# Side-chain changes in a minibinder against a TonB C-terminal domain-containing protein

The target was a TonB C-terminal domain-containing protein from Burkholderiales.

Target sequence: MKIIQGLKRTARWLIGPVLAGCATTPPPAPAPRAVPVPPPAAAPGPQASPAAAAAPKPAALPAPKAVRSHDELRRQAAERLVMANPDRTYMTTAPTHLLTLVVLEVEVKADGSVKRVNVVRKPRYAPETLQMAIDAVHRAAPFGDVRRMPEPWRFTETFLFEEDMRFKPLTLN

Starting minibinder sequence: SANEQSIAAEALQMRQAEELLQKRIRAYERAKASRRGVTAAEERRFLRIVEEFQSFFREFSEKIEALRRQ

The predicted pose of the binder on its target:
């Protein structure tokens, strides 16, 4: 299979010429500011209605469709990642400020709910992006009934994080 | 088999990532060759992106090799 040979050639040429870069990175620490987020010491309302504190979330996702292949699962899961995380995703075709790549493998149960989330690649920058990706997976579940697709019932996704801490699934790129 | 499907899925992500990196390289080279050129900050961000992809390709190649040995 030529895919493995192409991968080795790509990694070889990419490592050589680009890493001759300078290591001059002067990040001046920004001056700290007192950010007074005053939690108002207003006494906690003794009987704050749970309905008032848990304002309804109108962005309930539609039920996912059953899938019959790994390609269908991967694509529906990526679409659901975007739908479930609208404030944390971007969909532009030319991300100019990529920060890091996080890779997760998601094992699902027969109904498409999360069985396990495995970390395939941790971020090299912005370590909080790992938990952000994991949380995004849980918000997007379930990913679709998989009883009609061959095992293993899992998919892998690469999260393309930009410097503003939003991501785009590589599947949709 | 399950291994073949897993290898095919990982190879697809690797190819998609390769295509994305090539698009970014071409866009950077066009910007560098333009009248405006690129700033030092733009160059640093580009080199960081290349390092991210190189690390990604190395890790995925290792994952694919491990799957093939099973």
């Amino acid at each position: 299979m030529k895919i493995i040979q192409g991968l080795k050639r790509t990694a070889r040429w990419l490592i050589g010429p680009v890493l001759a870069g300078c290591a001059t990175t002067p990040p001046p620490a920004p001056a700290p500011r007192a950010v007074p987020v005053p939690p108002p010491a207003a006494a906690p309302g003794p009987q704050a209605s749970p309905a008032a504190a848990a304002a309804p979330k109108p962005a309930a996702l539609p039920a996912p469709k059953a899938v019959r292949s790994h390609d269908e699962l991967r694509r529906q899961a990526a679409e659901r990642l975007v739908m479930a995380n609208p404030d944390r995703t971007y969909m532009t075709t030319a991300p100019t400020h990529l920060l890091t790549l996080v890779v997760l493998e998601v094992e699902v149960k027969a109904d498409g709910s999360v069985k396990r989330v495995n970390v395939v690649r941790k971020p090299r920058y912005a370590p909080e992006t790992l938990q952000m990706a994991i949380d995004a997976v849980h918000r997007a579940a379930p990913f679709g009934d998989v009883r009609r697709m061959p095992e293993p019932w899992r998919f892998t996704e690469t999260f393309l994080f930009e410097e503003d801490m939003r991501f785009k699934p590589l599947t949709l790129n | 088999s399950a291994n073949e499907q897993s290898i095919a899925a990982e190879a697809l992500q690797m190819r998609q990532a390769e295509e994305l990196l090539q698009k970014r390289i071409r866009a950077y080279e066009r910007a560098k060759a333009s009248r405006r050129g690129v700033t030092a900050a733009e160059e640093r961000r580009f080199l960081r992106i290349v390092e991210e992809f190189q690390s990604f390709f190395r890790e995925f190649s290792e994952k694919i090799e491990a799957l093939r040995r099973q």

Every structure and outcome here was a computed prediction, with no experiment behind it.

## F60W

The first step put tryptophan in place of Phe60, on the binder's second helix, where the phenyl ring rested against the target's Val103. The modelled interface deteriorated sharply. Tryptophan reached both Val103 and Thr156, but the binder shifted, and its losses included the salt bridge from Lys63 to the target's Glu105. The larger ring probably fitted only at the expense of other contacts.

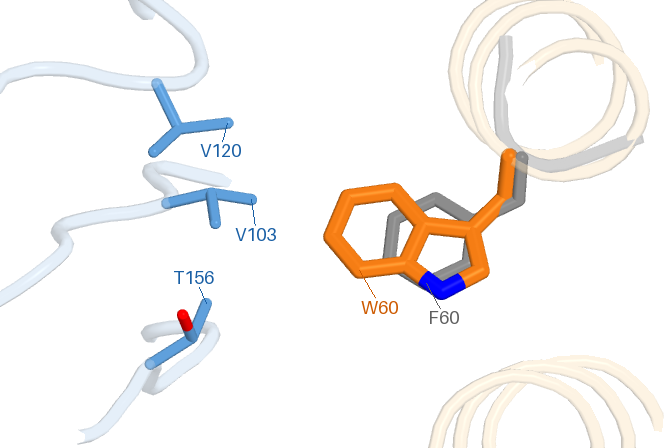
F60W beside target Val103, Val120 and Thr156, with the old side chain in gray, the new one in orange and target residues in blue. Dashes in these pictures mark polar contacts in a single prediction; only those that persist from model to model count as bonds in the text.

## F60L

Back on the starting design, the same ring over target Val103 gave way to leucine. This change was predicted to be deleterious. Leucine found no lasting partner, and the binder's Glu10 and Gln13 lost hydrogen bonds to target Thr156 as the pose moved. Being hydrophobic was apparently not enough here.

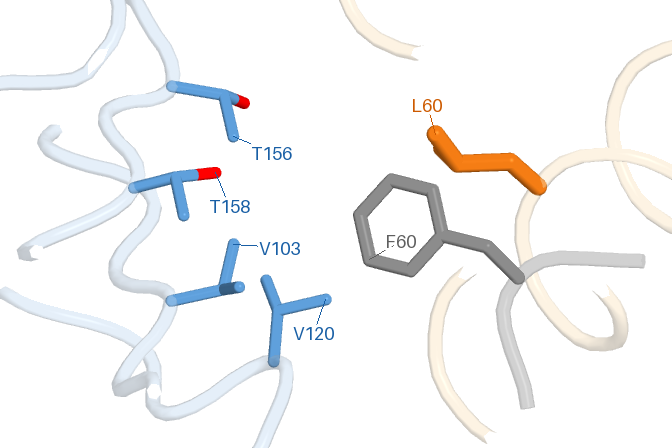
F60L with target Val103, Val120, Thr156 and Thr158.

## Q54E

Gln54, also on the binder's second helix, had no regular contact with the target. Making it glutamate was predicted to be neutral. In an altered pose, it grazed the target's Gly6, Leu7 and Thr10, none of which offered a complementary charge.

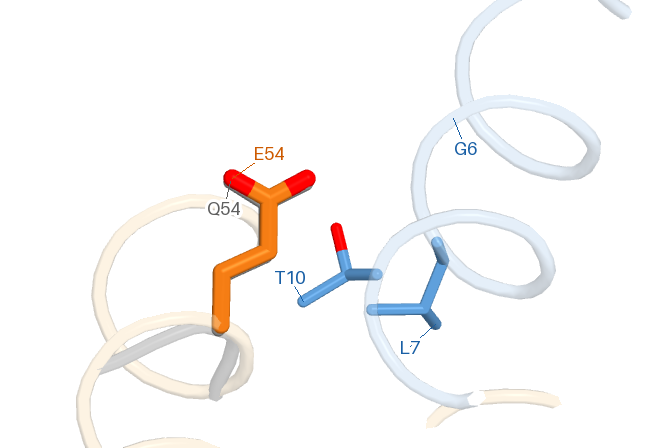
Q54E near target Gly6, Leu7 and Thr10.

## E10P

Over on the binder's first helix, proline replaced Glu10, which had leaned on the target's Thr156 and hydrogen-bonded to it. The modelled interface deteriorated. Proline kept neither interaction, and the binder moved. Because proline lacks the backbone NH that a helix uses for hydrogen bonding, it may also have disturbed the helix itself.

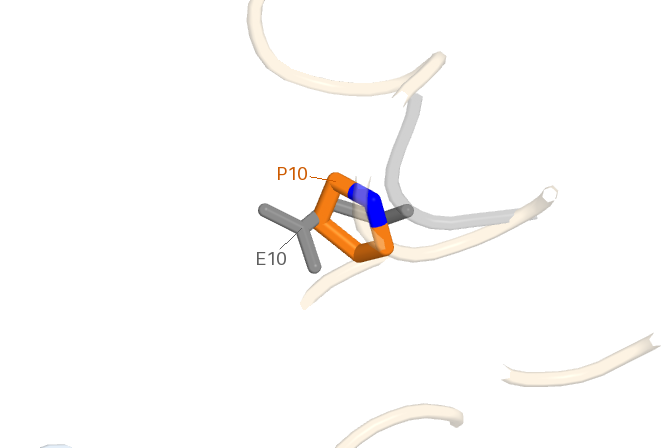
E10P, with no target residue near enough to draw.

## R68K

The next step exchanged Arg68, near the binder's C-terminus and without a stable target partner, for lysine. The modelled interface held steady. Lysine was just as unengaged and kept the positive charge, so there was presumably little to gain or lose.

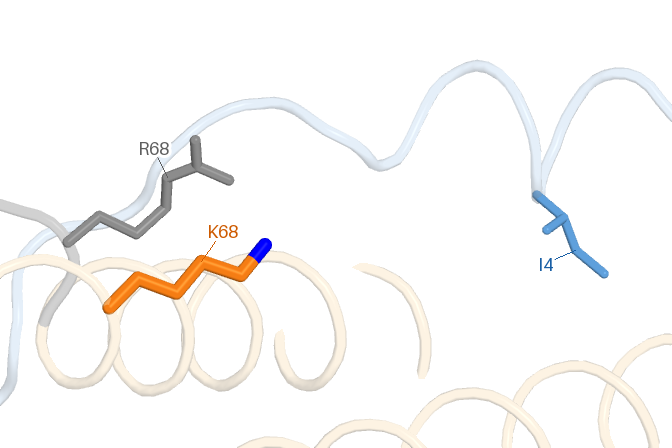
R68K with target Ile4.

## F56D

Phe56, on the binder's second helix, lay among the target's strand residues Leu101, Val103, Arg121 and Thr158. Turning it into aspartate was predicted to be severely deleterious. The binder could no longer be placed reliably, so no new contacts could be described. A short, charged side chain was probably a poor substitute for a ring covering a largely nonpolar patch.

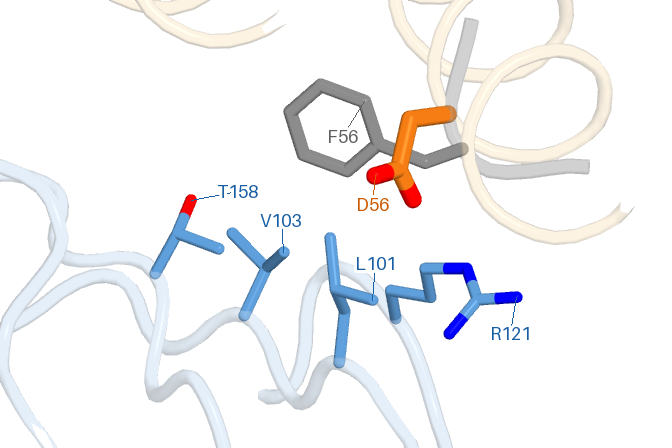
F56D laid onto the earlier pose, with target Leu101, Val103, Arg121 and Thr158.

## Q13V

From the binder's first helix, Gln13 lay against the target's Thr156, hydrogen-bonding to its backbone and to Thr158. With valine there, the modelled interface deteriorated. The new side chain only brushed target Arg74, Thr158 and Leu170, and its inability to form hydrogen bonds was the likely cost. The starting design was still the current lead.

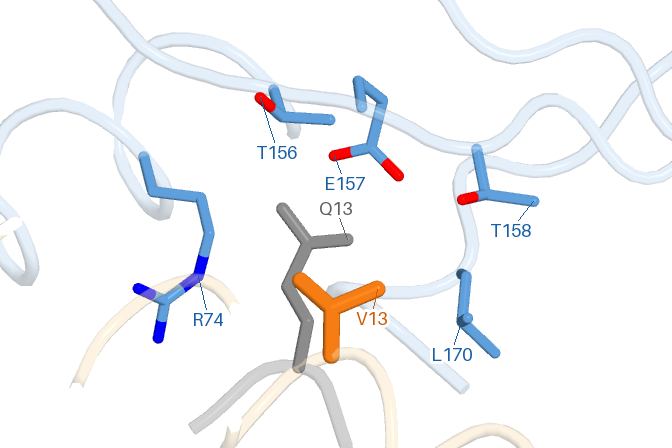
Q13V with target Arg74, Thr156, Glu157, Thr158 and Leu170.

## F60I

This step returned to the binder's Phe60, against target Val103, and substituted isoleucine. The modelled interface improved greatly, and the variant became the current lead.

Isoleucine itself made only light contact with target Val103 and Val120, but the binder settled differently. Its Gln13 gained a hydrogen bond to the backbone of target Thr158, while its Gln5 and Ser55 met target Pro152 and Arg124, respectively. Some contacts with target Thr156 and Tyr125 were lost. Since leucine, of the same size, had fared worse than phenylalanine, smaller bulk alone could not explain this. Isoleucine's branching close to the backbone may have allowed a better overall fit.

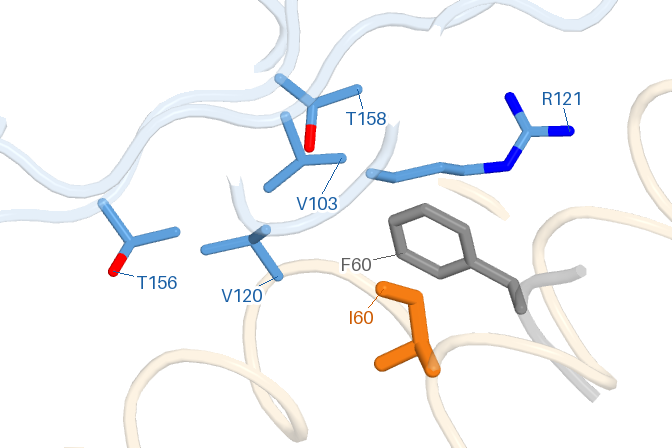
F60I with target Val103, Val120, Arg121, Thr156 and Thr158.

## E59M

With Ile60 carried forward, methionine replaced its neighbour Glu59, which had lain along the target's Arg121 and formed a salt bridge with it. The change was predicted to be strongly deleterious. Methionine contacted target Val103, Val120 and Arg121, but the salt bridge was gone, and the binder's Gln5 and Ser6 lost contacts as the pose changed. Nonpolar packing seemingly could not replace the charge pair.

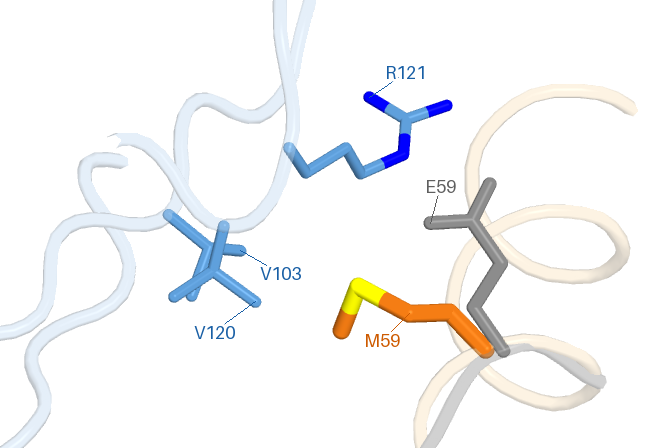
E59M with target Val103, Val120 and Arg121.

## I25S

Ile25, on the binder's first helix, had no persistent target contact. Serine in its place left the modelled interface about as good as before. It skimmed the target's Ile4 and Leu7, probably too lightly to matter.

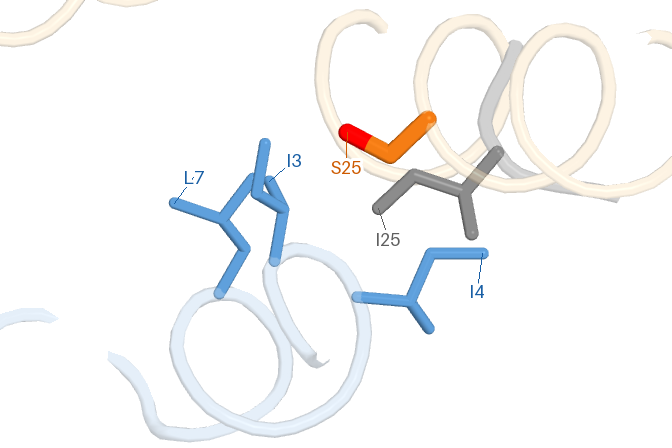
I25S near target Ile3, Ile4 and Leu7.

## E29R

One turn further along, the binder's Glu29, likewise without a regular partner, became arginine. The charge reversal was predicted to be neutral. Arginine glanced off target Leu14, and in the shifted pose the binder's Leu47 met target Cys22. These contacts appeared to add little.

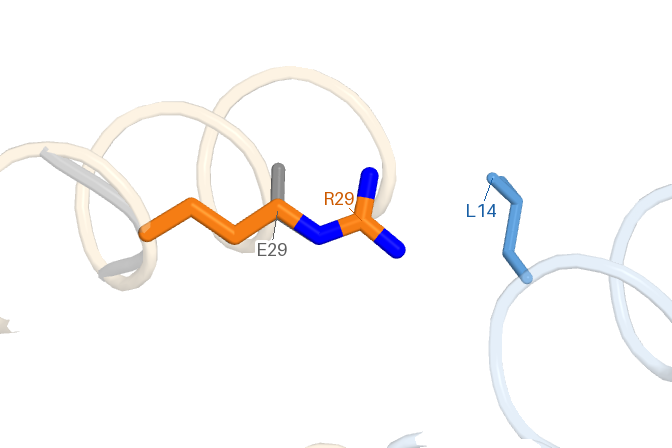
E29R beside target Leu14.

## L21M

Methionine was then tried at Leu21, a first-helix binder residue with no consistent hold on the target. The modelled interface neither improved nor deteriorated appreciably. The pose moved and methionine rested on target Leu14, again suggesting that the target's N-terminal stretch offered little reward.

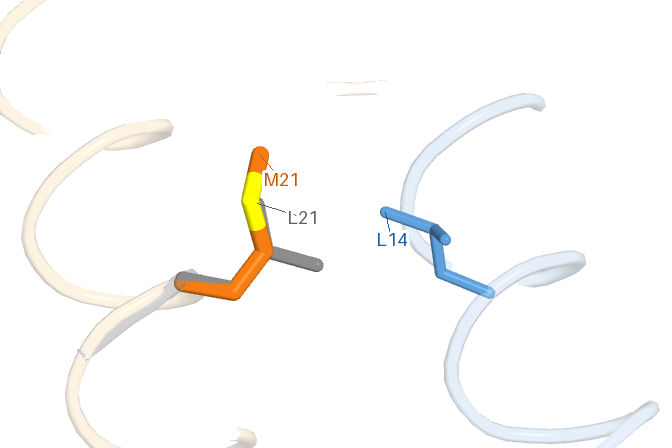
L21M beside target Leu14.

## R24I

In the current lead, Arg24 on the first helix only grazed the target's loop residues Pro95 and Thr96. Changing it to isoleucine was predicted to be beneficial, and the change was kept alongside F60I. The binder shifted, leaving isoleucine in faint contact with target Pro95 and Leu98. A compact nonpolar side chain may have suited those neighbours, though such light contacts did not fully explain the gain.

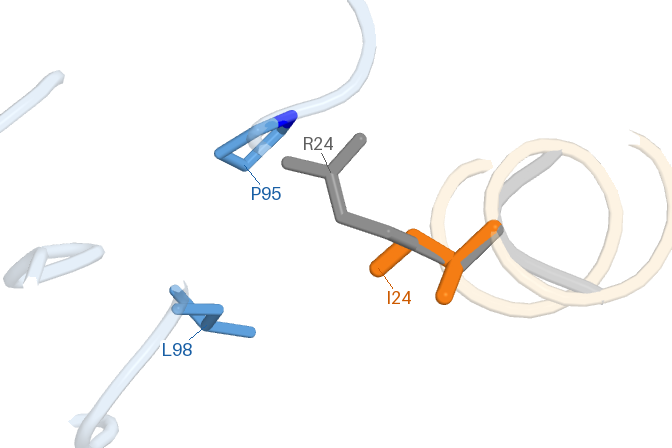
R24I with target Pro95 and Leu98.

## Q16L

Gln16, on the same binder helix, sat against Leu170 in a target helix. When it became leucine, the modelled interface improved, and this variant took over as the current lead. Leucine kept that contact, while the binder's Leu20 gained packing against target Leu170 and Asn173. The binder's Ala2 and Ser6 lost hydrogen bonds to target Arg154, with Ser6 turning to target Glu105. Pairing leucine with leucine plausibly made a more continuous hydrophobic patch.

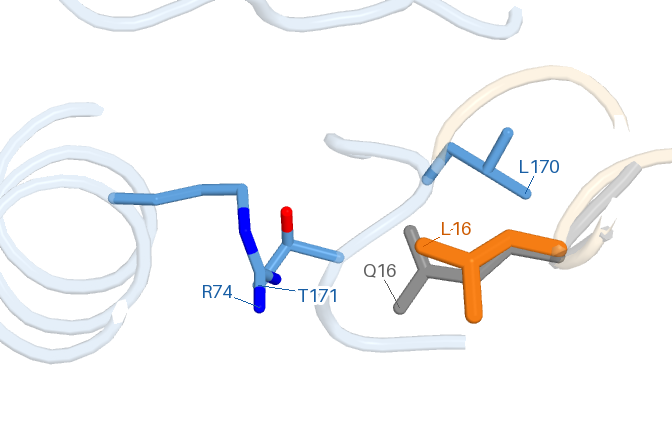
Q16L with target Arg74, Leu170 and Thr171.

## E52D

Glu52, on the binder's second helix, hydrogen-bonded to the target's Thr100 and Leu101 backbone and formed salt bridges with its Arg121 and Arg124. Shortening it to aspartate was predicted to be deleterious. Aspartate retained the hydrogen bonds and the Arg121 bridge, but lost the Arg124 bridge and the packing against Thr100 and Leu101. The binder's Leu20 and Arg48 also lost contacts. The shorter reach may have pulled the binder out of position.

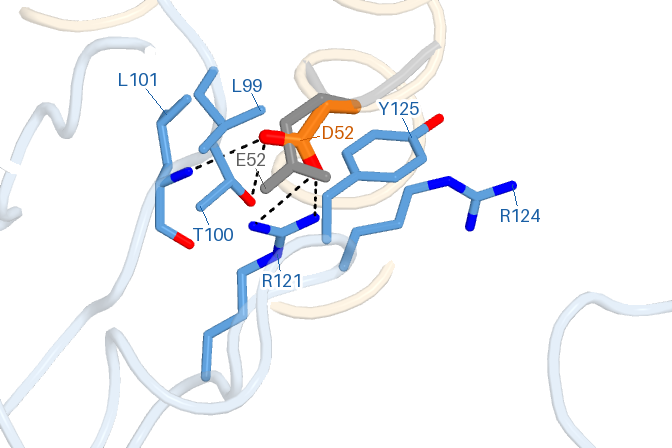
E52D with target Leu99, Thr100, Leu101, Arg121, Arg124 and Tyr125.

## L67Q

Glutamine replaced Leu67, which lay near the end of the binder's second helix without a lasting target contact. The predicted effect was neutral. Glutamine found no partner either, and a new contact between the binder's Ala2 and target Pro152 apparently counted for little.

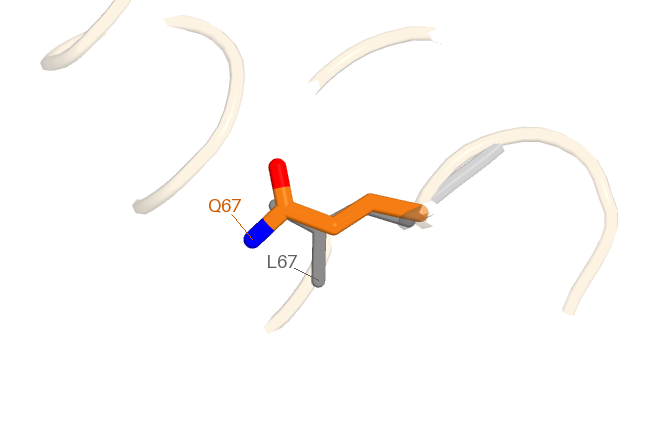
L67Q, with no target residue close enough to show.

## The design with Q16L, R24I and F60I

The best design overall carried these three changes, and its modelled interface was confidently predicted and greatly improved over the start.

Final sequence: SANEQSIAAEALQMRLAEELLQKIIRAYERAKASRRGVTAAEERRFLRIVEEFQSFFREISEKIEALRRQ

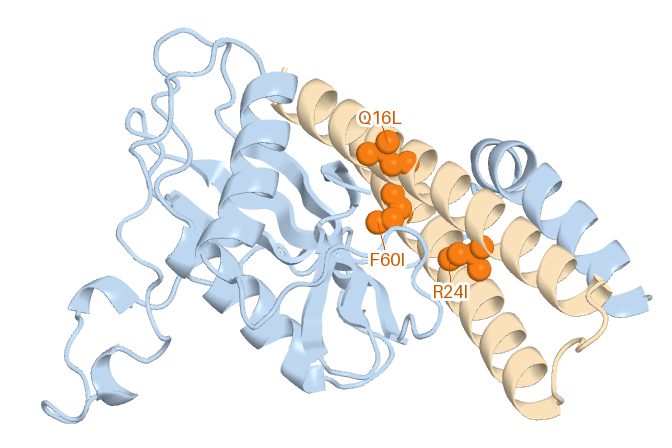
The final complex, with the target in pale blue, the binder in pale orange and the Q16L, R24I and F60I side chains as orange spheres.

On the binder's second helix, the predictions favored a hydrophobic centre flanked by acids. Phe56 covered target Leu101 and Val103, and isoleucine was the best residue tried at position 60. Glu52 offered the length to reach both target Arg121 and Arg124, while Glu59 paired with Arg121. The binder's Arg48, Ile49 and Phe53 also engaged the target around Leu98, but were never varied.

On the first helix, the predictions favored a hydrogen-bonding Gln13 against target Thr156 and Thr158, a nonpolar Leu16 against target Leu170, and Ile24 near target Pro95 and Leu98.

They argued against proline at binder position 10, valine at 13, aspartate at 52 or 56, methionine at 59, and tryptophan or leucine at 60. Changes at positions outside the interface brought no clear predicted benefit, even when they reached the target's N-terminal stretch.